Scientist: What is the starting design, and how does it sit? The target is large ribosomal subunit protein uL22 from the Parcubacteria group.

Target sequence: MKAILNNYRQAPRKVRLAADFLRGQMVVDAEAQLDALTKKASPILKKLLASAVANAVHNNKVEKAKLFIKEIAVDKGLVMKRFFPGAHGRAYPLRRKNSHIKLVLGVKE

Starting minibinder, 89 residues: SRIREIYENLKAQPDEELRKNFINMMINVGMIKSEDDIVSTEAFLDEKDGKLTRTMEFRTKDGDLLIARITVELEEGTITIELDKIENQ

Modelled complex:
Amino acid sequence: MKAILNNYRQAPRKVRLAADFLRGQMVVDAEAQLDALTKKASPILKKLLASAVANAVHNNKVEKAKLFIKEIAVDKGLVMKRFFPGAHGRAYPLRRKNSHIKLVLGVKE
Amino acid sequence: SRIREIYENLKAQPDEELRKNFINMMINVGMIKSEDDIVSTEAFLDEKDGKLTRTMEFRTKDGDLLIARITVELEEGTITIELDKIENQ
């Protein structure tokens, strides 16, 4: 089923569309909009954002209201690159299947 | 500054607390089902020129490699979270 495998690379289309919509928004506005959407719009993005915000503001007074989404990307599929970088200059051989999620938050002073 | 406070809090955060946060993130995005999938954890901290990166590398029972990374850059005023799963094939 070759077509099914190719659709695997594009499986997160709803996630990608939601990510494009959220880019540039303040976190509080993004969360409110994700809550207001009908079910299944972006549960992965909502959970990721909530976890990242909790980690970013842990044990301090930096308010969620000062955070905005600068970048968000979700990639899944086969990758032909030879190596993936690890910590301390380590390099890992890439396999056929990998997933990458990136979230960049900016902080307004 | 707000970014400096985040930087220092991340630097001081205990490894086990950060590990739980990373595991929760990976569960929430569907990279693993539960913490029980993890058989080993290696933790790293790198700091240079106002850039702090904390990395954890996880191995699963299935032989998958998971890499979770959080970086705070003071000059850019940013917090970057990266989650990677490299499946054993």
């Amino acid at each position: 089923m070759k077509a099914i495998l190719n659709n695997y690379r594009q499986a997160p289309r709803k996630v990608r569309l939601a990510a494009d919509f959220l880019r540039g928004q303040m976190v509080v506005d993004a969360e409110a909009q994700l809550d207001a959407l009908t079910k299944k719009a972006s549960p992965i993005l909502k959970k990721l954002l909530a976890s990242a915000v909790a980690n970013a503001v842990h044990n301090n007074k930096v308010e969620k209201a000062k955070l905005f989404i600068k970048e968000i990307a979700v990639d899944k599929g086969l990758v032909m690159k030879r190596f993936f970088p690890g910590a301390h200059g380590r390099a890992y051989p890439l396999r056929r299947k990998n997933s990458h999620i990136k979230l960049v938050l900016g902080v307004k002073e | 500054s707000r970014i400096r406070e985040i930087y220092e809090n991340l630097k001081a955060q205990p490894d086990e607390e950060l590990r739980k946060n990373f595991i929760n993130m990976m569960i929430n995005v569907g990279m693993i089902k539960s913490e029980d999938d993890i058989v080993s954890t290696e933790a790293f901290l790198d700091e240079k020129d106002g850039k702090l990166t904390r990395t954890m590398e996880f191995r699963t029972k299935d032989g998958d490699l998971l890499i979770a990374r959080i970086t705070v850059e003071l000059e850019e005023g940013t917090i970057t979270i990266e989650l990677d799963k490299i499946e054993n094939q």

Colleague: All the structures and outcomes here are computed rather than measured, so real binding may differ. The binder's fourth strand pairs backbone to backbone with target residues K97 to V107. Its second helix lies against the target helix carrying I44, S51 and N55, and its first helix reaches target V62, V107 and E109. Its other strands meet the target between F84 and Y92. I'll mark target residues as such; the rest are the binder's.

Scientist: Do F44M, K85E and I86F leave binding unchanged?

Colleague: Yes, predicted binding is about the same, so the start remains the incumbent, our best so far. M44 gives up the packing on target A87 and H88, and position 86 moves from target F84 to N98. Despite the charge reversal, E85 keeps the backbone hydrogen bond to target S99, which needs no particular side chain.

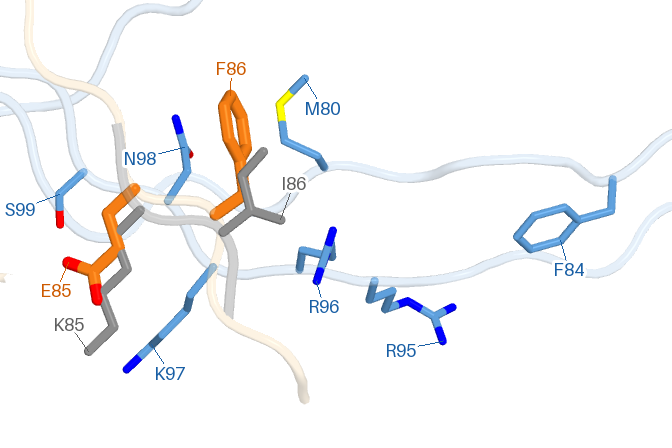
I86F and K85E near target F84, N98 and S99, with old side chains gray, new ones orange and target residues blue. In every panel, a dashed line is a polar contact in that particular model; only those that persist from model to model count as bonds in the text.

Scientist: How does binding shift, if at all, with R2W and L45W?

Colleague: It isn't predicted to shift appreciably, and the incumbent stays. In the first helix, W2 covers much the same surface as arginine, including target V107, and keeps the backbone hydrogen bond to target E109. W45, in the first strand, finds no lasting contact.

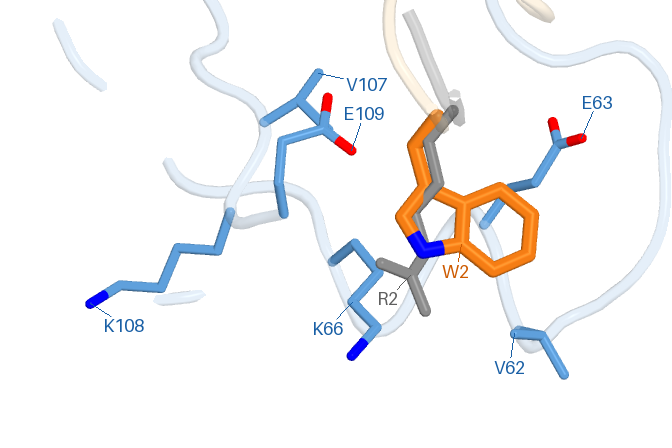
R2W beside target V62, K66, V107 and E109.

Scientist: Are F44L, E57Y and Q89R likely to make the binder stickier?

Colleague: No, binding is expected to stay level, so they aren't kept. L44 leaves target A87 and H88, while Y57 loses a salt bridge to target R90 and hydrogen bonds to target A87 and Y92. R89 only grazes the target. These losses cost so little that this patch probably contributes weakly.

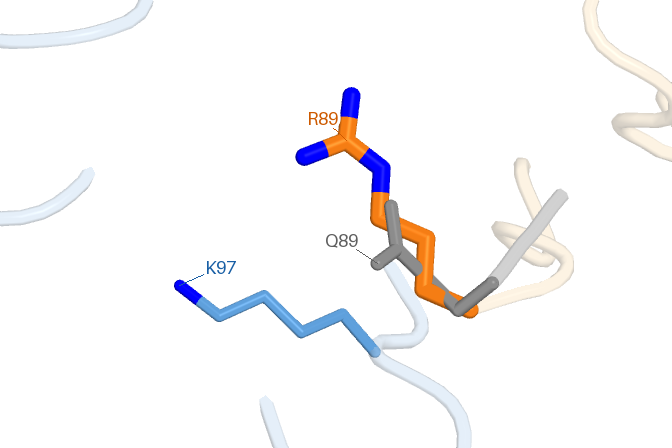
Q89R with target K97.

Scientist: Do S1Y, Q13S and N28Q leave binding as it is?

Colleague: No, predicted binding drops sharply, and the incumbent stays. In the second helix, N28 rests on target K47 and hydrogen-bonds to target S51, whereas the longer glutamine only brushes them. Y1 and S13 lose already faint contacts, and R2 loosens its hold on target V107 to E109. The step doesn't isolate a cause.

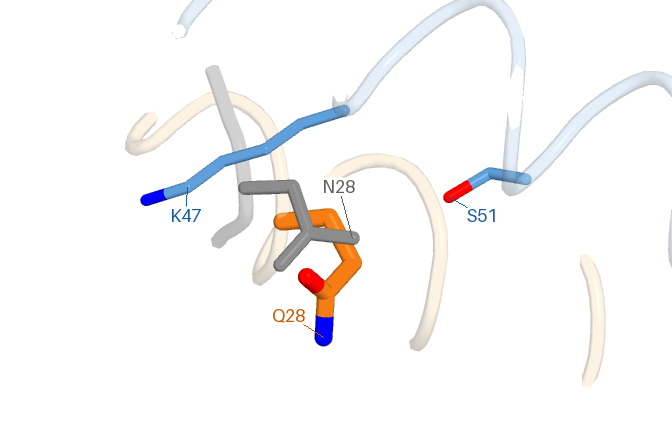
N28Q beside target K47 and S51.

Scientist: Which way, if any, does binding move with M25Y and E82S?

Colleague: It moves upward in the prediction, and both substitutions enter a new incumbent. In the second helix, Y25 keeps methionine's packing on target S51 and N55, and adds contact with target A52 and a hydrogen bond to target N55. A ring tipped with a hydroxyl plausibly suits this partly polar surface. In the fourth strand, the short S82 largely withdraws from target H100 and K102. Either change could be responsible.

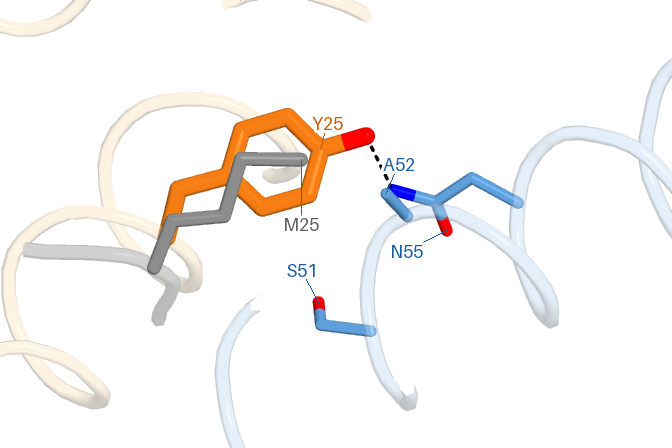
M25Y against target S51, A52 and N55.

Scientist: Should N28S, R69F and I79T make it stickier?

Colleague: No, it's predicted to be far less sticky, and they are dropped. In the incumbent, N28 meets target K47, R69 hydrogen-bonds to the backbone of target P85, and I79 pairs with target L105 and touches target V107. The variant can't be placed reliably, so its contacts are unknown. Threonine may be too small and polar for that nonpolar spot, but that is conjecture.

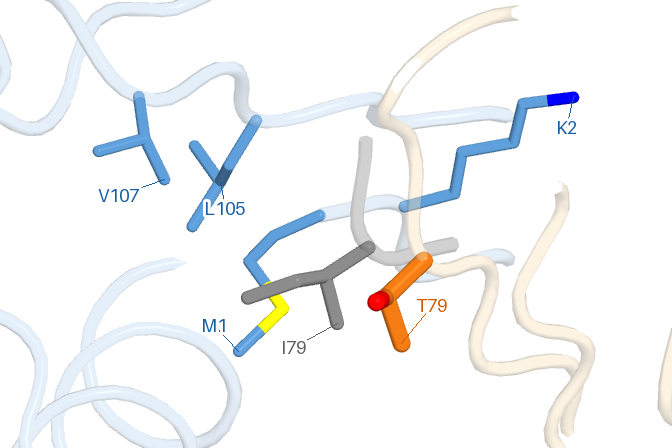
I79T near target L105 and V107.

Scientist: Is binding unchanged by L83I, K85L and I86F?

Colleague: No, computed binding falls steeply, so the incumbent holds. These fourth-strand substitutions preserve the backbone bonds to target I101 and S99, but F86 trades target F84 and R95 for N98. Elsewhere, Y25 loses its hydrogen bond to target N55, and V29 leaves target I44. Since I86F also appears in a neutral step, the other changes or their combination look more suspect.

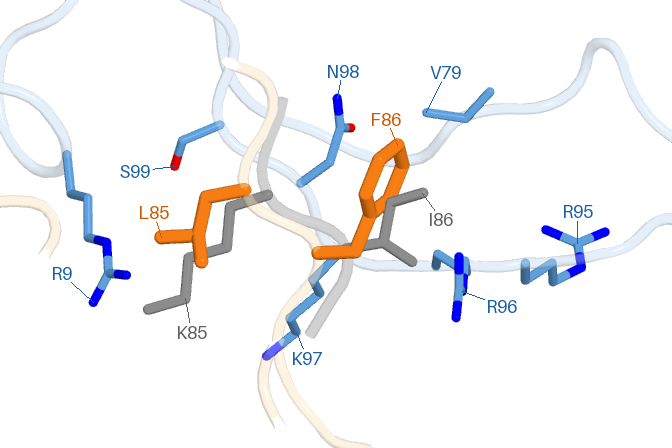
I86F and K85L near target R95, N98 and S99.

Scientist: How does binding respond to Y25F, E42L and E76I?

Colleague: It's predicted to shift downward, and none is kept. F25 packs as tyrosine does but lacks the hydroxyl to bond with target N55. L42 and I76 remove salt bridges to target R90 and K70, respectively. Each substitution deletes a polar interaction, so the hydroxyl's own worth stays uncertain.

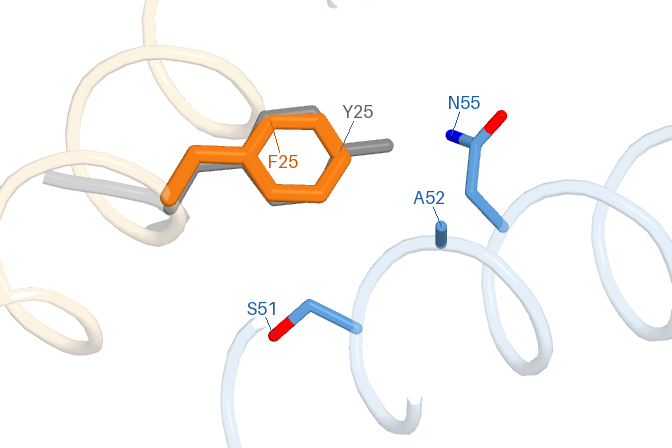
Y25F against target S51, A52 and N55.

Scientist: Are I6A, M31F and D84T likely to make it stickier?

Colleague: Yes, it's predicted to be stickier, and this becomes the incumbent. The loop residue F31 covers target S99 and I101 as methionine does, perhaps more snugly with its rigid ring. T84 keeps the hydrogen bond to target H100 but sheds aspartate's packing. The small A6 pulls back from target N60, V62 and V107, while nearby R2 gains a salt bridge to target E63. The first helix may settle better, though the credit can't be divided.

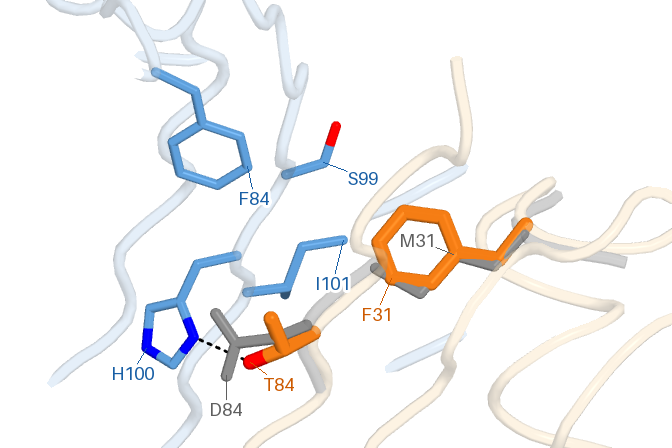
D84T and M31F with target F84, S99, H100 and I101.

Scientist: Do R2E, A6I and T84S leave binding unchanged?

Colleague: No, modelled binding goes down, and the incumbent stays. E2 forms a salt bridge with target K66, I6 regains target N60 and V62, and S84 still bonds to target H100. However, positions 2 and 3 both lose their hydrogen bonds to target E109, which may outweigh the new charge pairing.

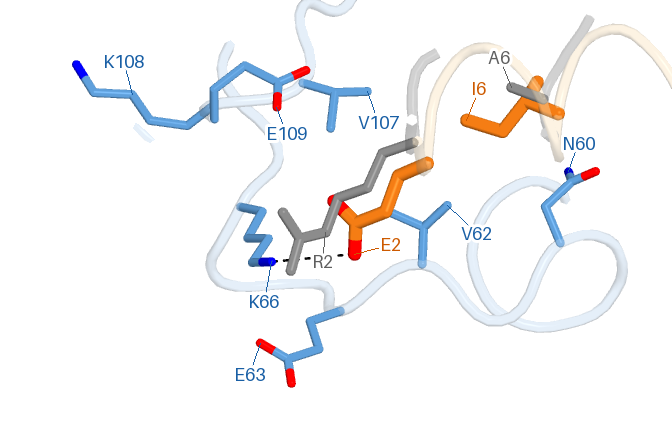
R2E and A6I near target N60, V62, K66 and E109.

Scientist: What shift, if any, comes with I81P and S82K?

Colleague: A large downward one is predicted, so both are discarded. I81 sits mid-strand, touching target A52 and pairing with target L103, while S82 hardly engages. No dependable pose emerges for the variant. Proline lacks a backbone amide hydrogen and fits poorly within strands, so disrupted pairing is a reasonable inference.

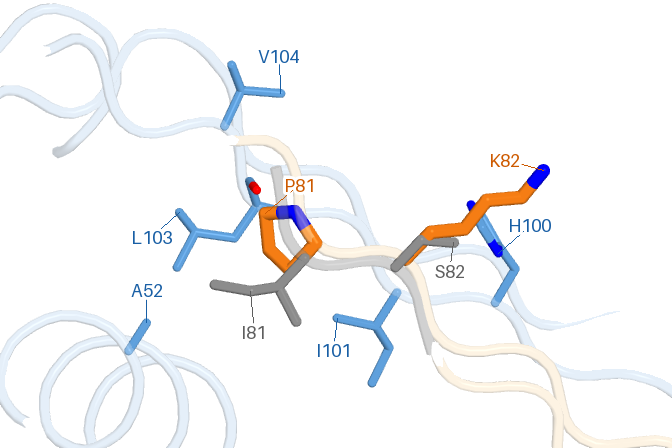
I81P and S82K, with the variant laid onto the earlier design's pose, near target A52, H100 and L103.

Scientist: Would I70K, G77P and N88P make it stickier?

Colleague: No, it's expected to be less sticky, and the incumbent stands. From the third strand, the binder's K70 adds hydrogen bonds to target N55 and N60. P77 keeps the backbone pairing with target V107, and P88 skims target R96. But R2 loses packing on target K66 and V107 and its backbone bond to target E109, possibly costing more than lysine gains.

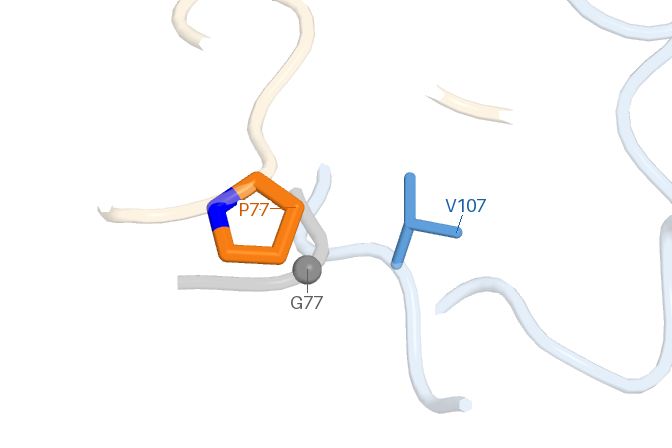
G77P beside target V107.

Scientist: Does binding stay the same with I3Y, N28W and L83Y?

Colleague: No, predicted binding is far lower, and none carries forward. Y3 bonds to the backbone of target V107 but lets go of target E109. W28 still meets target K47 without the hydrogen bond to target S51, and Y83 keeps its pairing with target I101. R2 also loses its salt bridge to target E63. Together, these bulky rings may disturb how the helices sit.

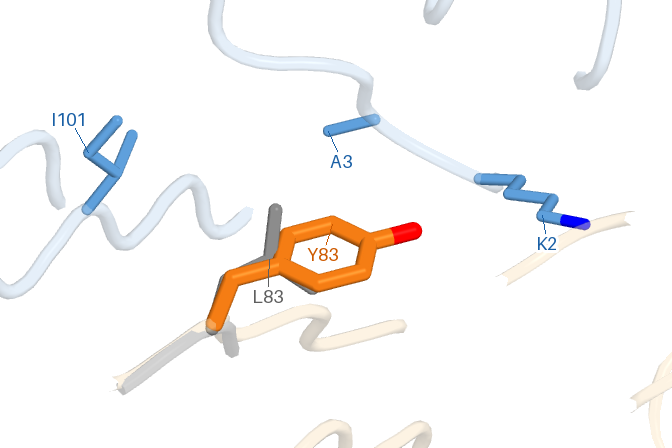
L83Y near target K2, A3 and I101, with the old binder laid onto the new pose.

Scientist: How does binding shift, if at all, with N28E, I79W and I86W?

Colleague: It shifts far downward in the prediction, leaving the incumbent in place. W79 spreads over target A52, N55, A56 and L105, and W86 reaches target V79, R96 and N98. E28 keeps the bond to target S51 but leaves target K47. Meanwhile R2 loses its packing on target V107 and its bonds to target E109. Making room for tryptophan may displace other parts of the binder.

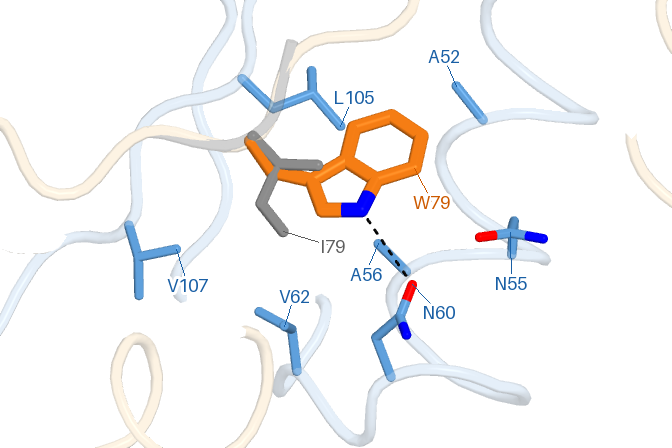
I79W among target A52, N55, A56, N60 and L105.

Scientist: Are N21D and G77P likely to make it stickier?

Colleague: No, the prediction is less sticky, so neither is kept. In the second helix, D21 retains the hydrogen bond to target N59 and adds one to target N55. P77 still pairs with target V107, yet R2 again loses contacts with target V107 and E109. That recurrence casts suspicion on the proline.

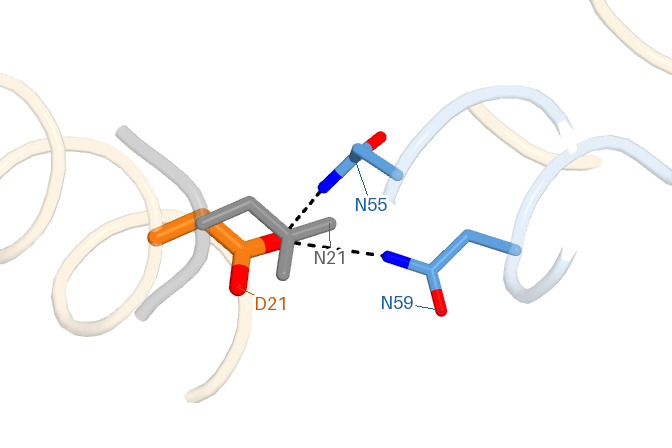
N21D beside target N55 and N59.

Scientist: Do Q13D, F31L and I81Q leave binding unchanged?

Colleague: No, predicted binding falls sharply, and all three are dropped. In the incumbent, Q13 rests on target N59, F31 covers target S99 and I101, and I81 touches target A52. The variant's placement is too uncertain to read new contacts. Burying polar glutamine in place of isoleucine could be costly, but the other changes may contribute too.

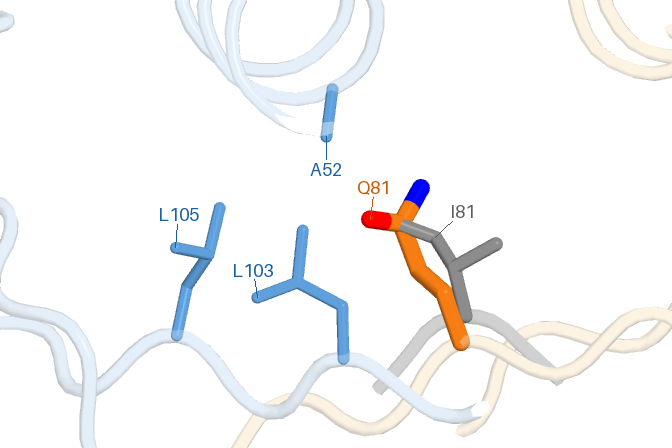
I81Q near target A52, L103 and L105, with the variant laid onto the earlier design's pose.

Scientist: How does binding move, if at all, with G77P and S82E?

Colleague: Computed binding moves downward, and the incumbent remains. E82 restores packing on target H100 and K102, and P77 keeps its pairing, but R2 slips from target E109. Every step containing G77P fares worse, suggesting that glycine's flexibility helps at the start of this strand, though proline never appears alone.

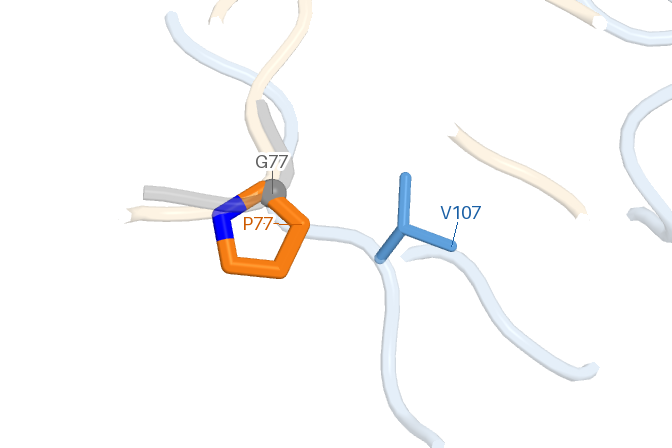
G77P beside target V107, with the old binder laid onto the new pose.

Scientist: Are V29L, T78Y and L83Y likely to make it stickier?

Colleague: No, it's predicted to be less sticky, so they aren't kept. In the second helix, L29 trades the nonpolar target I44 and L48 for target K47 and S51. In the fourth strand, Y78 adds a hydrogen bond to target K70, and Y83 bonds to target S51 and N55. Yet R2 loses its salt bridge, and Q13 and E17 lose contacts with target N59. The larger side chains may nudge the helices out of position.

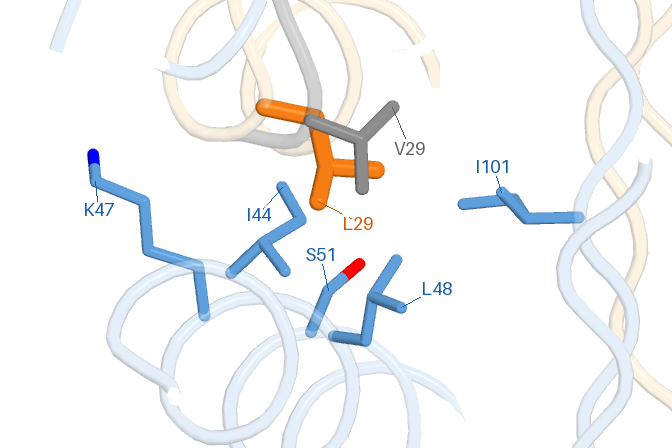
V29L among target I44, K47, L48, S51 and I101.

Scientist: Does binding stay the same with R2Y and A6K?

Colleague: No, modelled binding is much weaker, and the incumbent holds. Y2 and K6 both hydrogen-bond to the backbone of target A56, but the salt bridge to target E63 and the bonds to target E109 disappear, and I3 leaves target V107. The first helix seems to shift. Since a ring at position 2 is tolerated in an earlier step, the long, charged K6 may be the greater problem.

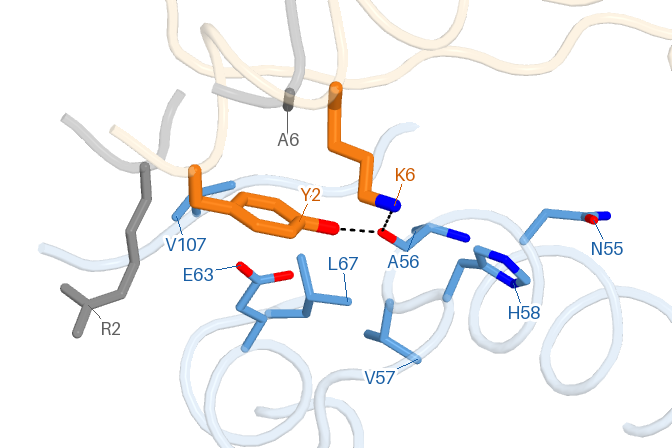
R2Y and A6K near target A56, E63, L67 and V107.

Scientist: Which design is best overall?

Colleague: It's the incumbent carrying I6A, M25Y, M31F, E82S and D84T. It is predicted to bind far better than the start, with a confidently modelled interface.

Final sequence: SRIREAYENLKAQPDEELRKNFINYMINVGFIKSEDDIVSTEAFLDEKDGKLTRTMEFRTKDGDLLIARITVELEEGTITISLTKIENQ

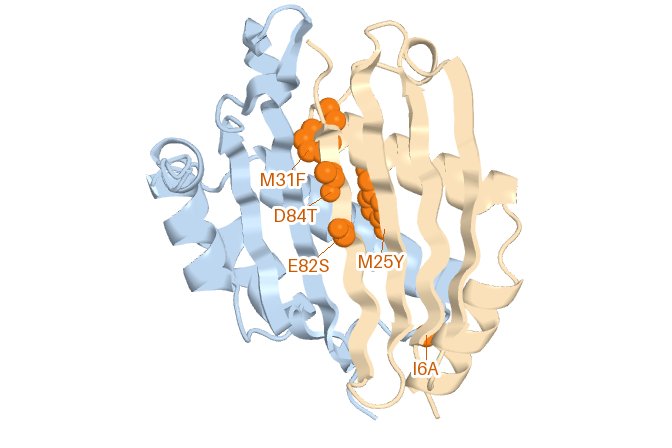
The whole final complex, with the target pale blue, the binder pale orange and the side chains that differ from the start as orange spheres.

Scientist: What does this target want from a binder?

Colleague: The predictions favor unbroken backbone pairing along target K97 to V107, with glycine at binder position 77 and medium-sized nonpolar side chains at 79, 81 and 83. Small polar residues suit 82 and 84, near target H100.

Against the target helix, they favor tyrosine at 25 to pack and reach target N55, asparagine at 28 beside target K47 and S51, and compact valine at 29 on target I44 and L48. Phenylalanine at 31 covers target I101. In the first helix, the favored arrangement has a small residue at 6, with R2 and I3 holding target V107 and E109, contacts that weaken in many losing steps.

They disfavor proline in the pairing strand, polar residues at 79 or 81, replacing N28, and bulk that gains local contacts at the expense of existing ones. Because every step combines substitutions, each preference for a single position remains an inference.